# Swapping side chains in a minibinder against TusC

The target is the bacterial sulfurtransferase complex subunit TusC.

Target sequence: MKKIAIIFRRAPHGSASGREGLDLALLSASFEQEVSLIFTDEGVLTLLKQQQPELIGCKDYIATLGALPLYDIDTVLVCKQSLQELGLGRTELVIPATICDNEQIRQTLLDADEVMVF

Starting binder sequence: HNESRSSMVSYYEMLLRIAASISSEELSYLSPETRQEFSDVLKEFKKNPGDVEIRRRLAKVLFQVRKEIKAAQ

A model of the two together, with the target as the first chain:
């Protein structure tokens, strides 16, 4: 069993990157890896409550995020600095997540056996 | 400075590692249709790893493979 950290840096719209990262998270967990998710930079937008998710393609993201507990993915970190830089310091997230500072993210990355960036 | 214990792994490398982890016994649990699709998609993925559609097909078939293995156990 390996510890895998998956970093989501990019906005969820306009590319396959975020979808591929979520698919890999679920696949890796299905094949018995310990997965941690880290949302930073514009990747934090993936976790925001959407007003019209079907119009901008977020419905699939919401469904996938809801599946994380079914795959025993318990570690979901969100960069506090990234939220603040985007003006989202008091935002509600669509799933349970730990809003944390950069030191906690750094420690999670150092503890991981593999790191992937999307 | 402590040396980093983590390594960067590409999406391509991780999908190949997952595919390679499936044993001969586990392959025997798959329906003929799933086994054929897995073989076909894996071949295409190795030829064109940058193709987004082929990568999505591989991820989809790997989910199905895992589902059939778990159902047999």
């Amino acid at each position: 069993m390996k510890k895998i950290a998956i970093i989501f840096r990019r906005a969820p719209h306009g590319s396959a990157s975020g979808r591929e990262g979520l698919d890999l998270a679920l696949l890796s967990a299905s094949f018995e890896q310990e997965v941690s998710l880290i949302f930073t930079d514009e990747g934090v937008l993936t976790l925001l409550k959407q007003q019209q998710p079907e119009l901008i393609g977020c419905k699939d993201y919401i469904a996938t995020l809801g599946a994380l507990p079914l795959y025993d993915i318990d570690t979901v970190l969100v960069c506090k600095q990234s939220l603040q830089e985007l003006g989202l310091g008091r935002t509600e997230l669509v799933i349970p997540a730990t809003i944390c500072d950069n030191e906690q993210i750094r420690q999670t990355l150092l503890d991981a056996d593999e790191v992937m960036v999307f | 400075h402590n040396e980093s214990r983590s390594s960067m792994v590409s999406y391509y490398e991780m999908l190949l590692r997952i595919a390679a982890s499936i044993s001969s016994e586990e392959l025997s649990y798959l329906s003929p249709e799933t086994r054929q699709e897995f073989s076909d998609v894996l071949k295409e993925f190795k030829k064109n790893p940058g193709d987004v559609e082929i990568r999505r097909r591989l991820a989809k078939v790997l989910f199905q493979v895992r589902k059939e293995i778990k159902a047999a156990q």

Every structure here is computed, and every effect reflects how a model rates the predicted interface rather than a measurement.

## Round 1: R66T

With R66T, in the binder's fourth helix, predicted binding is weaker. The arginine lies against target S30 and F31, hydrogen-bonds to the S30 backbone and forms a salt bridge with target E32. Threonine keeps the packing but makes neither polar link, which suggests that reach and positive charge matter here. The starting design remains the current lead.

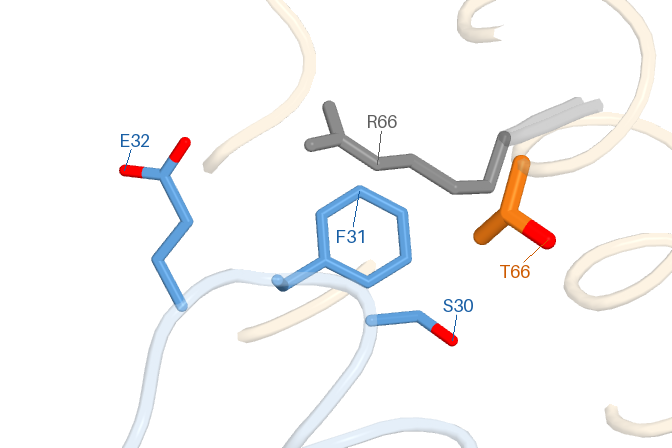
R66T beside target S30, F31 and E32, with the old side chain in gray, the new one in orange and target residues in blue. Only one of the repeated predictions is pictured each time, with dashes for its possible hydrogen bonds; some don't hold up in repeat predictions, and the text doesn't count them.

## Round 2: I18V

The swap I18V, in the first helix, is predicted to destabilize the complex severely. Isoleucine rests against the hydrophobic target residues L27 and F31, whereas the valine variant cannot be placed on the target with confidence. Valine is only one carbon smaller, so this spot may need to be filled closely. I18 stays.

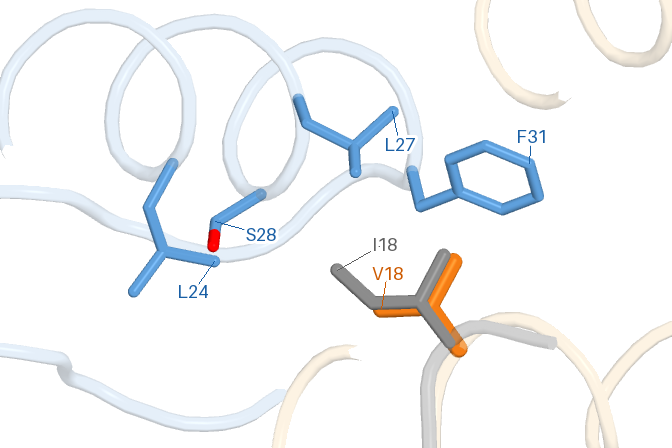
I18V with target L24, L27, S28 and F31.

## Round 3: S6L

S6L changes the loop ahead of the first helix, and the modelled interface deteriorates. Serine hydrogen-bonds to the backbone of target L109. Leucine has no hydroxyl and instead leans on target L109 and L110. The added hydrophobic contact apparently does not repay the lost bond, and the swap is dropped.

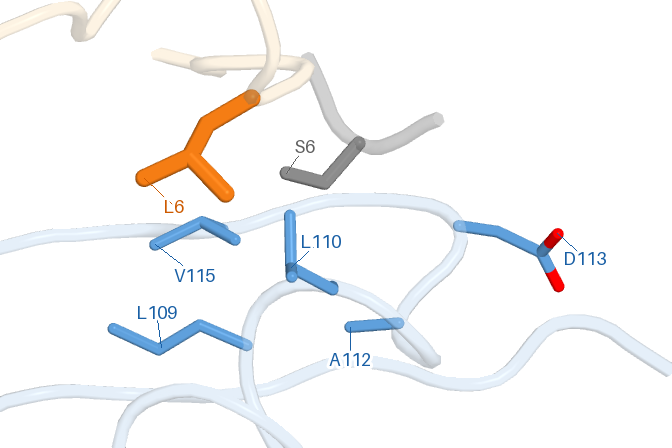
S6L among target L109, L110, A112, D113 and V115.

## Round 4: S7D

One step along the loop, S7D is predicted to be harmful. Serine pairs its backbone with those of target D113 and V115 and also hydrogen-bonds to target E114. Aspartate yields no reliable bound arrangement to inspect, but a negative charge beside two acidic residues is a plausible cause. The current lead keeps serine.

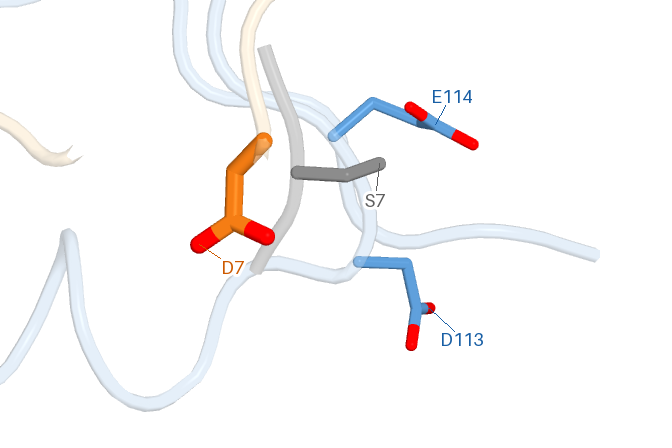
S7D next to target D113 and E114.

## Round 5: F63M

Predicted binding is stronger with F63M, in the fourth helix. Phenylalanine contacts target D23, L26 and L27. Methionine keeps both leucines, leaves D23 and reaches target S30 and Y71. A flexible hydrophobic chain may follow this surface better than a rigid ring lying against an acidic residue. This variant becomes the current lead.

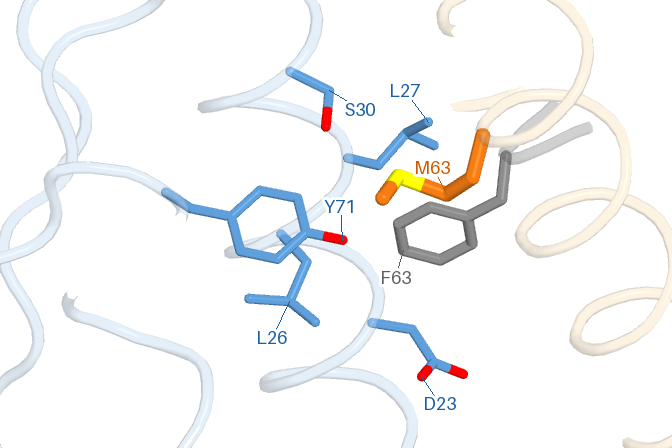
F63M with target D23, L26, L27, S30 and Y71.

## Round 6: R56E

R56E reverses a charge in the fourth helix and is predicted to destabilize the complex. The binder's arginine lies against target R19 despite their like charges. Glutamate could in principle pair with R19, yet it only grazes it. Elsewhere, binder M14 gains contact with target E114, while binder M63 loses target L26. The lost packing may outweigh any relief from repulsion, and R56 is retained.

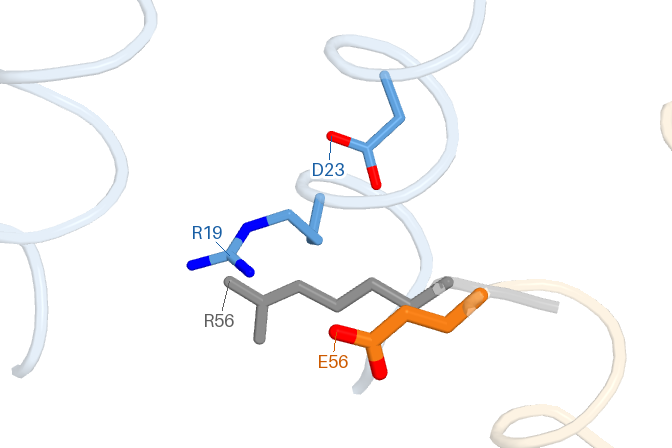
R56E near target R19 and D23.

## Round 7: R66N

With R66N, the modelled interface deteriorates sharply. Asparagine preserves the hydrogen bond to the target's S30 backbone and the contact with F31, but gives up the packing against S30 and the salt bridge with E32. Both threonine and asparagine lose that bridge, making it the likeliest reason to prefer arginine. The swap is discarded.

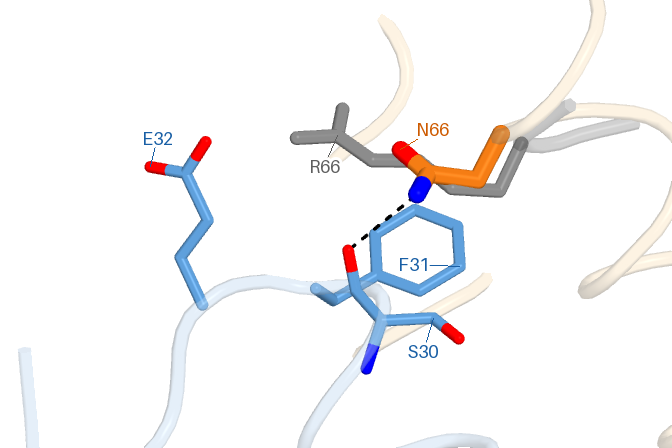
R66N beside target S30, F31 and E32.

## Round 8: S7A

S7A, in the early loop, gives weaker predicted binding. In the model of the current lead, S7 has no consistent target contact, while alanine makes backbone hydrogen bonds with target D113 and V115. That looks like a gain, so the contacts do not explain the result. Serine stays.

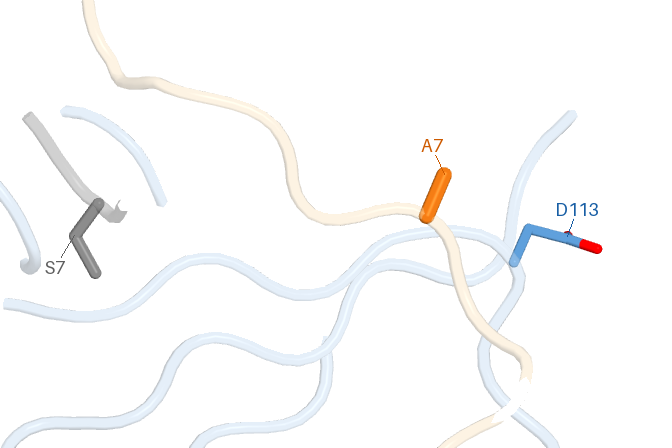
S7A near target D113, with the old binder laid onto the new pose.

## Round 9: R55A

In the fourth helix, R55A is predicted to be very harmful. Arginine forms a salt bridge with target E20, which alanine's methyl group cannot replace, and the variant has no dependable placement on the target. The charge pair may help anchor this helix. The current lead is unchanged.

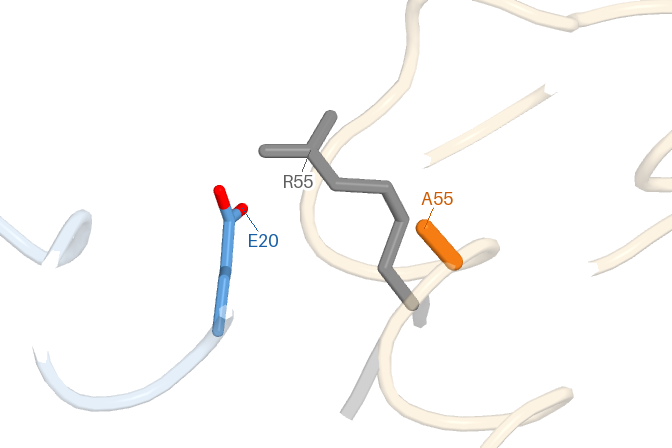
R55A opposite target E20.

## Round 10: E3L

Predicted binding is much weaker after E3L, in the loop near the binder's amino terminus. Neither glutamate nor leucine touches the target consistently, so the interface contacts offer no explanation. A position without a direct partner is not necessarily free to change, and E3 is kept.

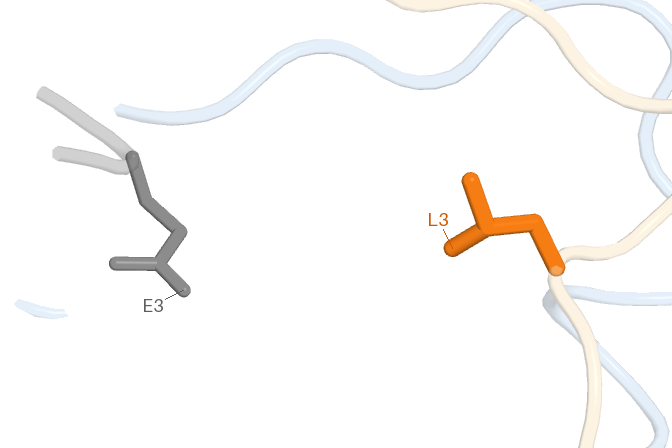
E3L with the old binder laid onto the new pose and no target residue close enough to draw.

## Round 11: R17M

R17M, in the first helix, is predicted to destabilize the complex greatly. Arginine makes a salt bridge with target E114, and with methionine the model settles on no convincing complex. Methionine offers much of the length but none of the charge, which points to the ionic pairing as the useful feature. R17 remains.

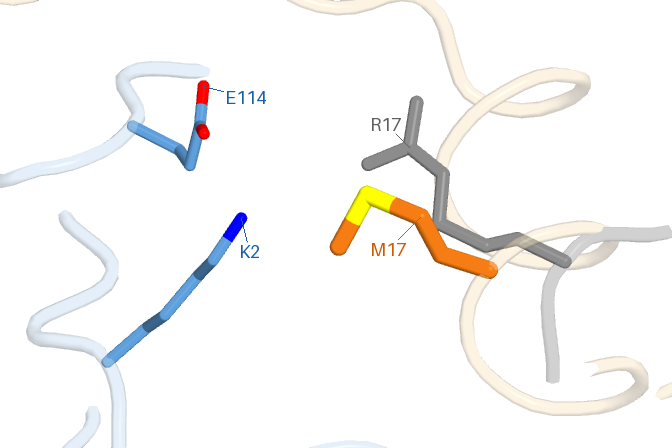
R17M with target K2 and E114.

## Round 12: M14Y

With M14Y, also in the first helix, the modelled interface improves. Tyrosine keeps methionine's packing against target L24 and M116 and adds a hydrogen bond to target S28. A ring tipped with a hydroxyl seems well suited to a hydrophobic patch with a polar edge.

Other shifts may contribute. Binder V52 now touches target E20 and binder R56 forms a salt bridge with target D23, while binder I18 and M63 lose contact with target L27 and S30, respectively. The current lead now carries F63M + M14Y.

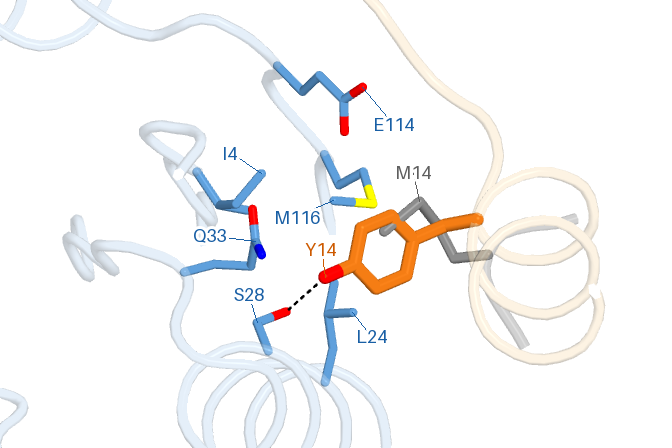
M14Y among target I4, L24, S28, Q33, E114 and M116.

## Round 13: R55L

R55L makes predicted binding far weaker. Leucine cannot reproduce the salt bridge to target E20, and the binder's placement becomes uncertain. Since neither small alanine nor bulkier leucine substitutes for arginine, the position probably needs charge and reach more than hydrophobic volume. The swap is set aside.

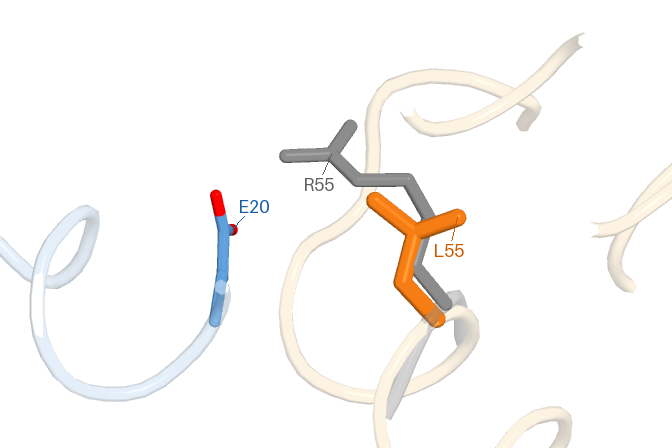
R55L opposite target E20.

## Round 14: R56P

The swap R56P is predicted to be highly harmful. In the current lead, arginine lies against target R19 and pairs with target D23, whereas proline has no lasting contact. Binder V52 also loses target A16 and E20, and binder M63 loses target L26, although binder S6 gains a bond to the target's L109 backbone and binder Y14 presses against target S28. Proline lacks the backbone NH that helices rely on, so it may distort the fourth helix. R56 stays.

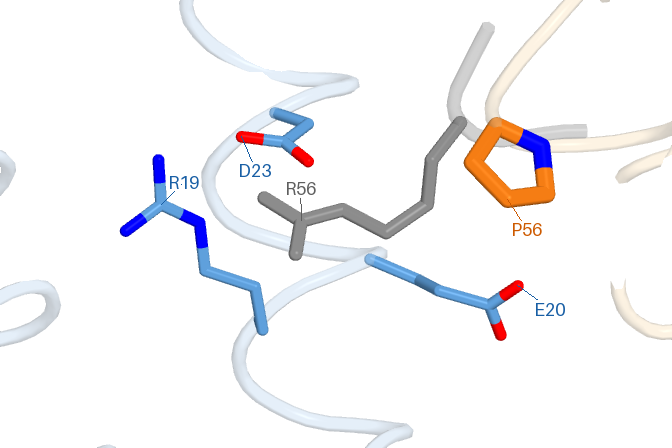
R56P near target R19, E20 and D23.

## Round 15: L15V

L15V, in the first helix, is predicted to stabilize the complex. Leucine only brushes target L27, and valine is similarly marginal against target L24 and L27, so local contacts explain little. Farther away, binder S6 and S7 gain hydrogen bonds to the backbones of target L109 and D113, respectively, and binder V9 meets target M116, while binder Y11 loses target E20. The smaller side chain may let the early loop seat better. L15V joins the current lead.

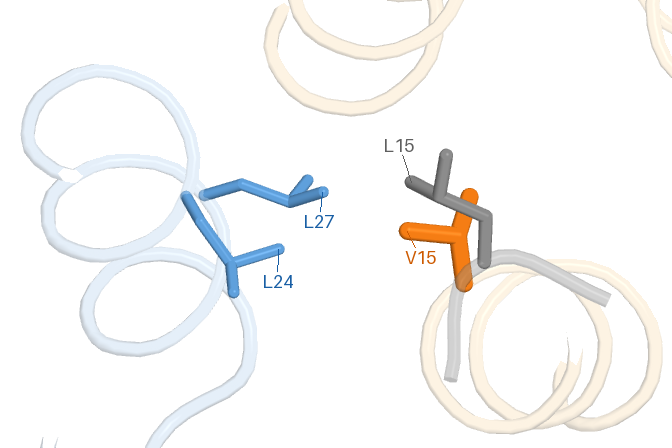
L15V beside target L24 and L27.

## Round 16: V9I

V9I, in the early loop, is predicted to be harmless but brings no clear gain. Both residues touch target E114 and pair with the backbone of target V115. Isoleucine loses the contact with target M116, and binder I18 loses target L27. The preserved backbone bond may matter more than the exact size of this branched side chain. The current lead keeps valine.

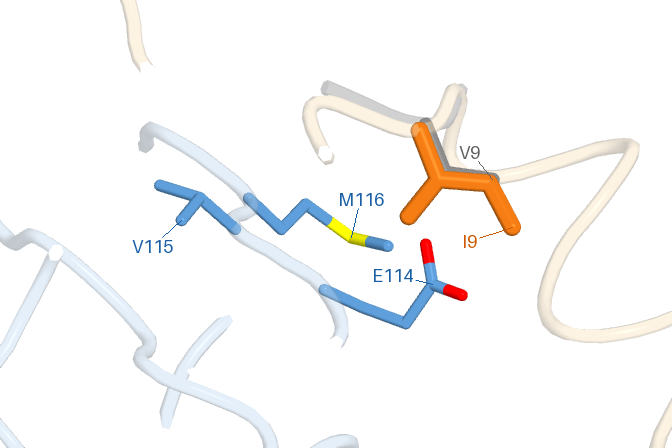
V9I with target E114, V115 and M116.

## Round 17: L62K

After L62K, in the fourth helix, the modelled interface deteriorates badly. Leucine sits against target L27 and F31, while the lysine variant gives no trustworthy bound structure. Burying a charge against these hydrophobic side chains is probably costly, and the swap is not carried forward.

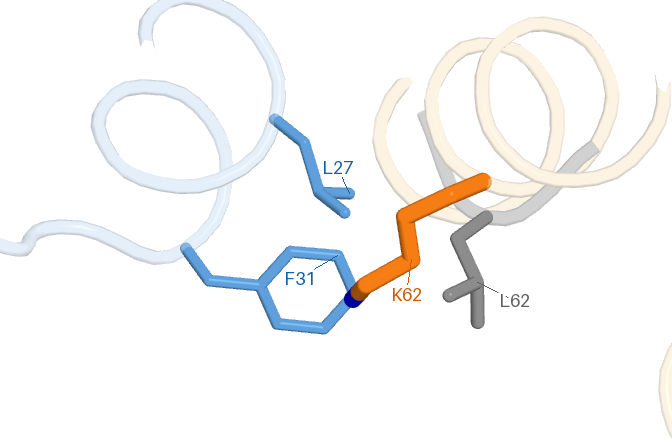
L62K beside target L27 and F31, with the variant laid onto the earlier design's pose.

## The resulting design

The best design overall carries M14Y + L15V + F63M. Its predicted binding is far stronger than that of the starting design, and its interface is modelled with confidence.

Final binder sequence: HNESRSSMVSYYEYVLRIAASISSEELSYLSPETRQEFSDVLKEFKKNPGDVEIRRRLAKVLMQVRKEIKAAQ

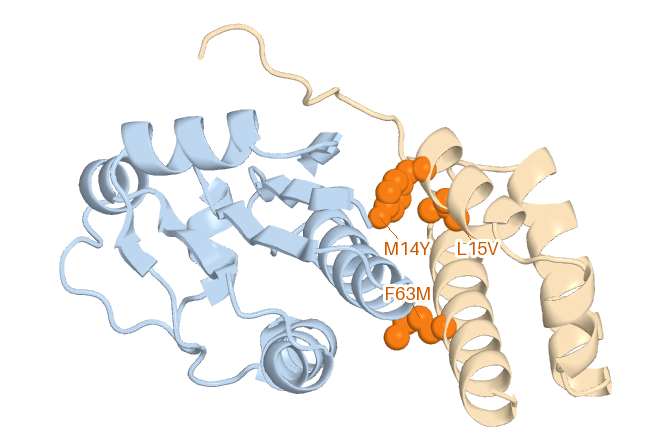
The whole final complex, with the target in pale blue, the binder in pale orange and side chains that differ from the start as orange spheres.

## What TusC wants from a binder

The predictions favor close hydrophobic cover of target L27 and F31, supplied by binder I18 and L62, with a flexible methionine at binder position 63 reaching target L26, L27 and Y71. Binder Y11 and Y14 cover target L24 and M116, and Y14 adds a hydrogen bond to target S28. At binder position 15, valine is preferred to leucine, perhaps indirectly.

Around this core, the models favor arginines at binder positions 17, 55 and 66, paired with target E114, E20 and E32, respectively. Arginine also fares better than glutamate or proline at binder position 56, despite nearby target R19. The early loop hydrogen-bonds to the target backbone at L109, A112, D113 and V115, and does best with serines at binder positions 6 and 7 and valine or isoleucine at 9.

The predictions argue against removing the binder's salt-bridging arginines, shortening I18, placing a charge at 62 or an acid at 7, and putting proline in the fourth helix. They also disfavor leucine at binder position 3, even though that site makes no consistent contact with the target.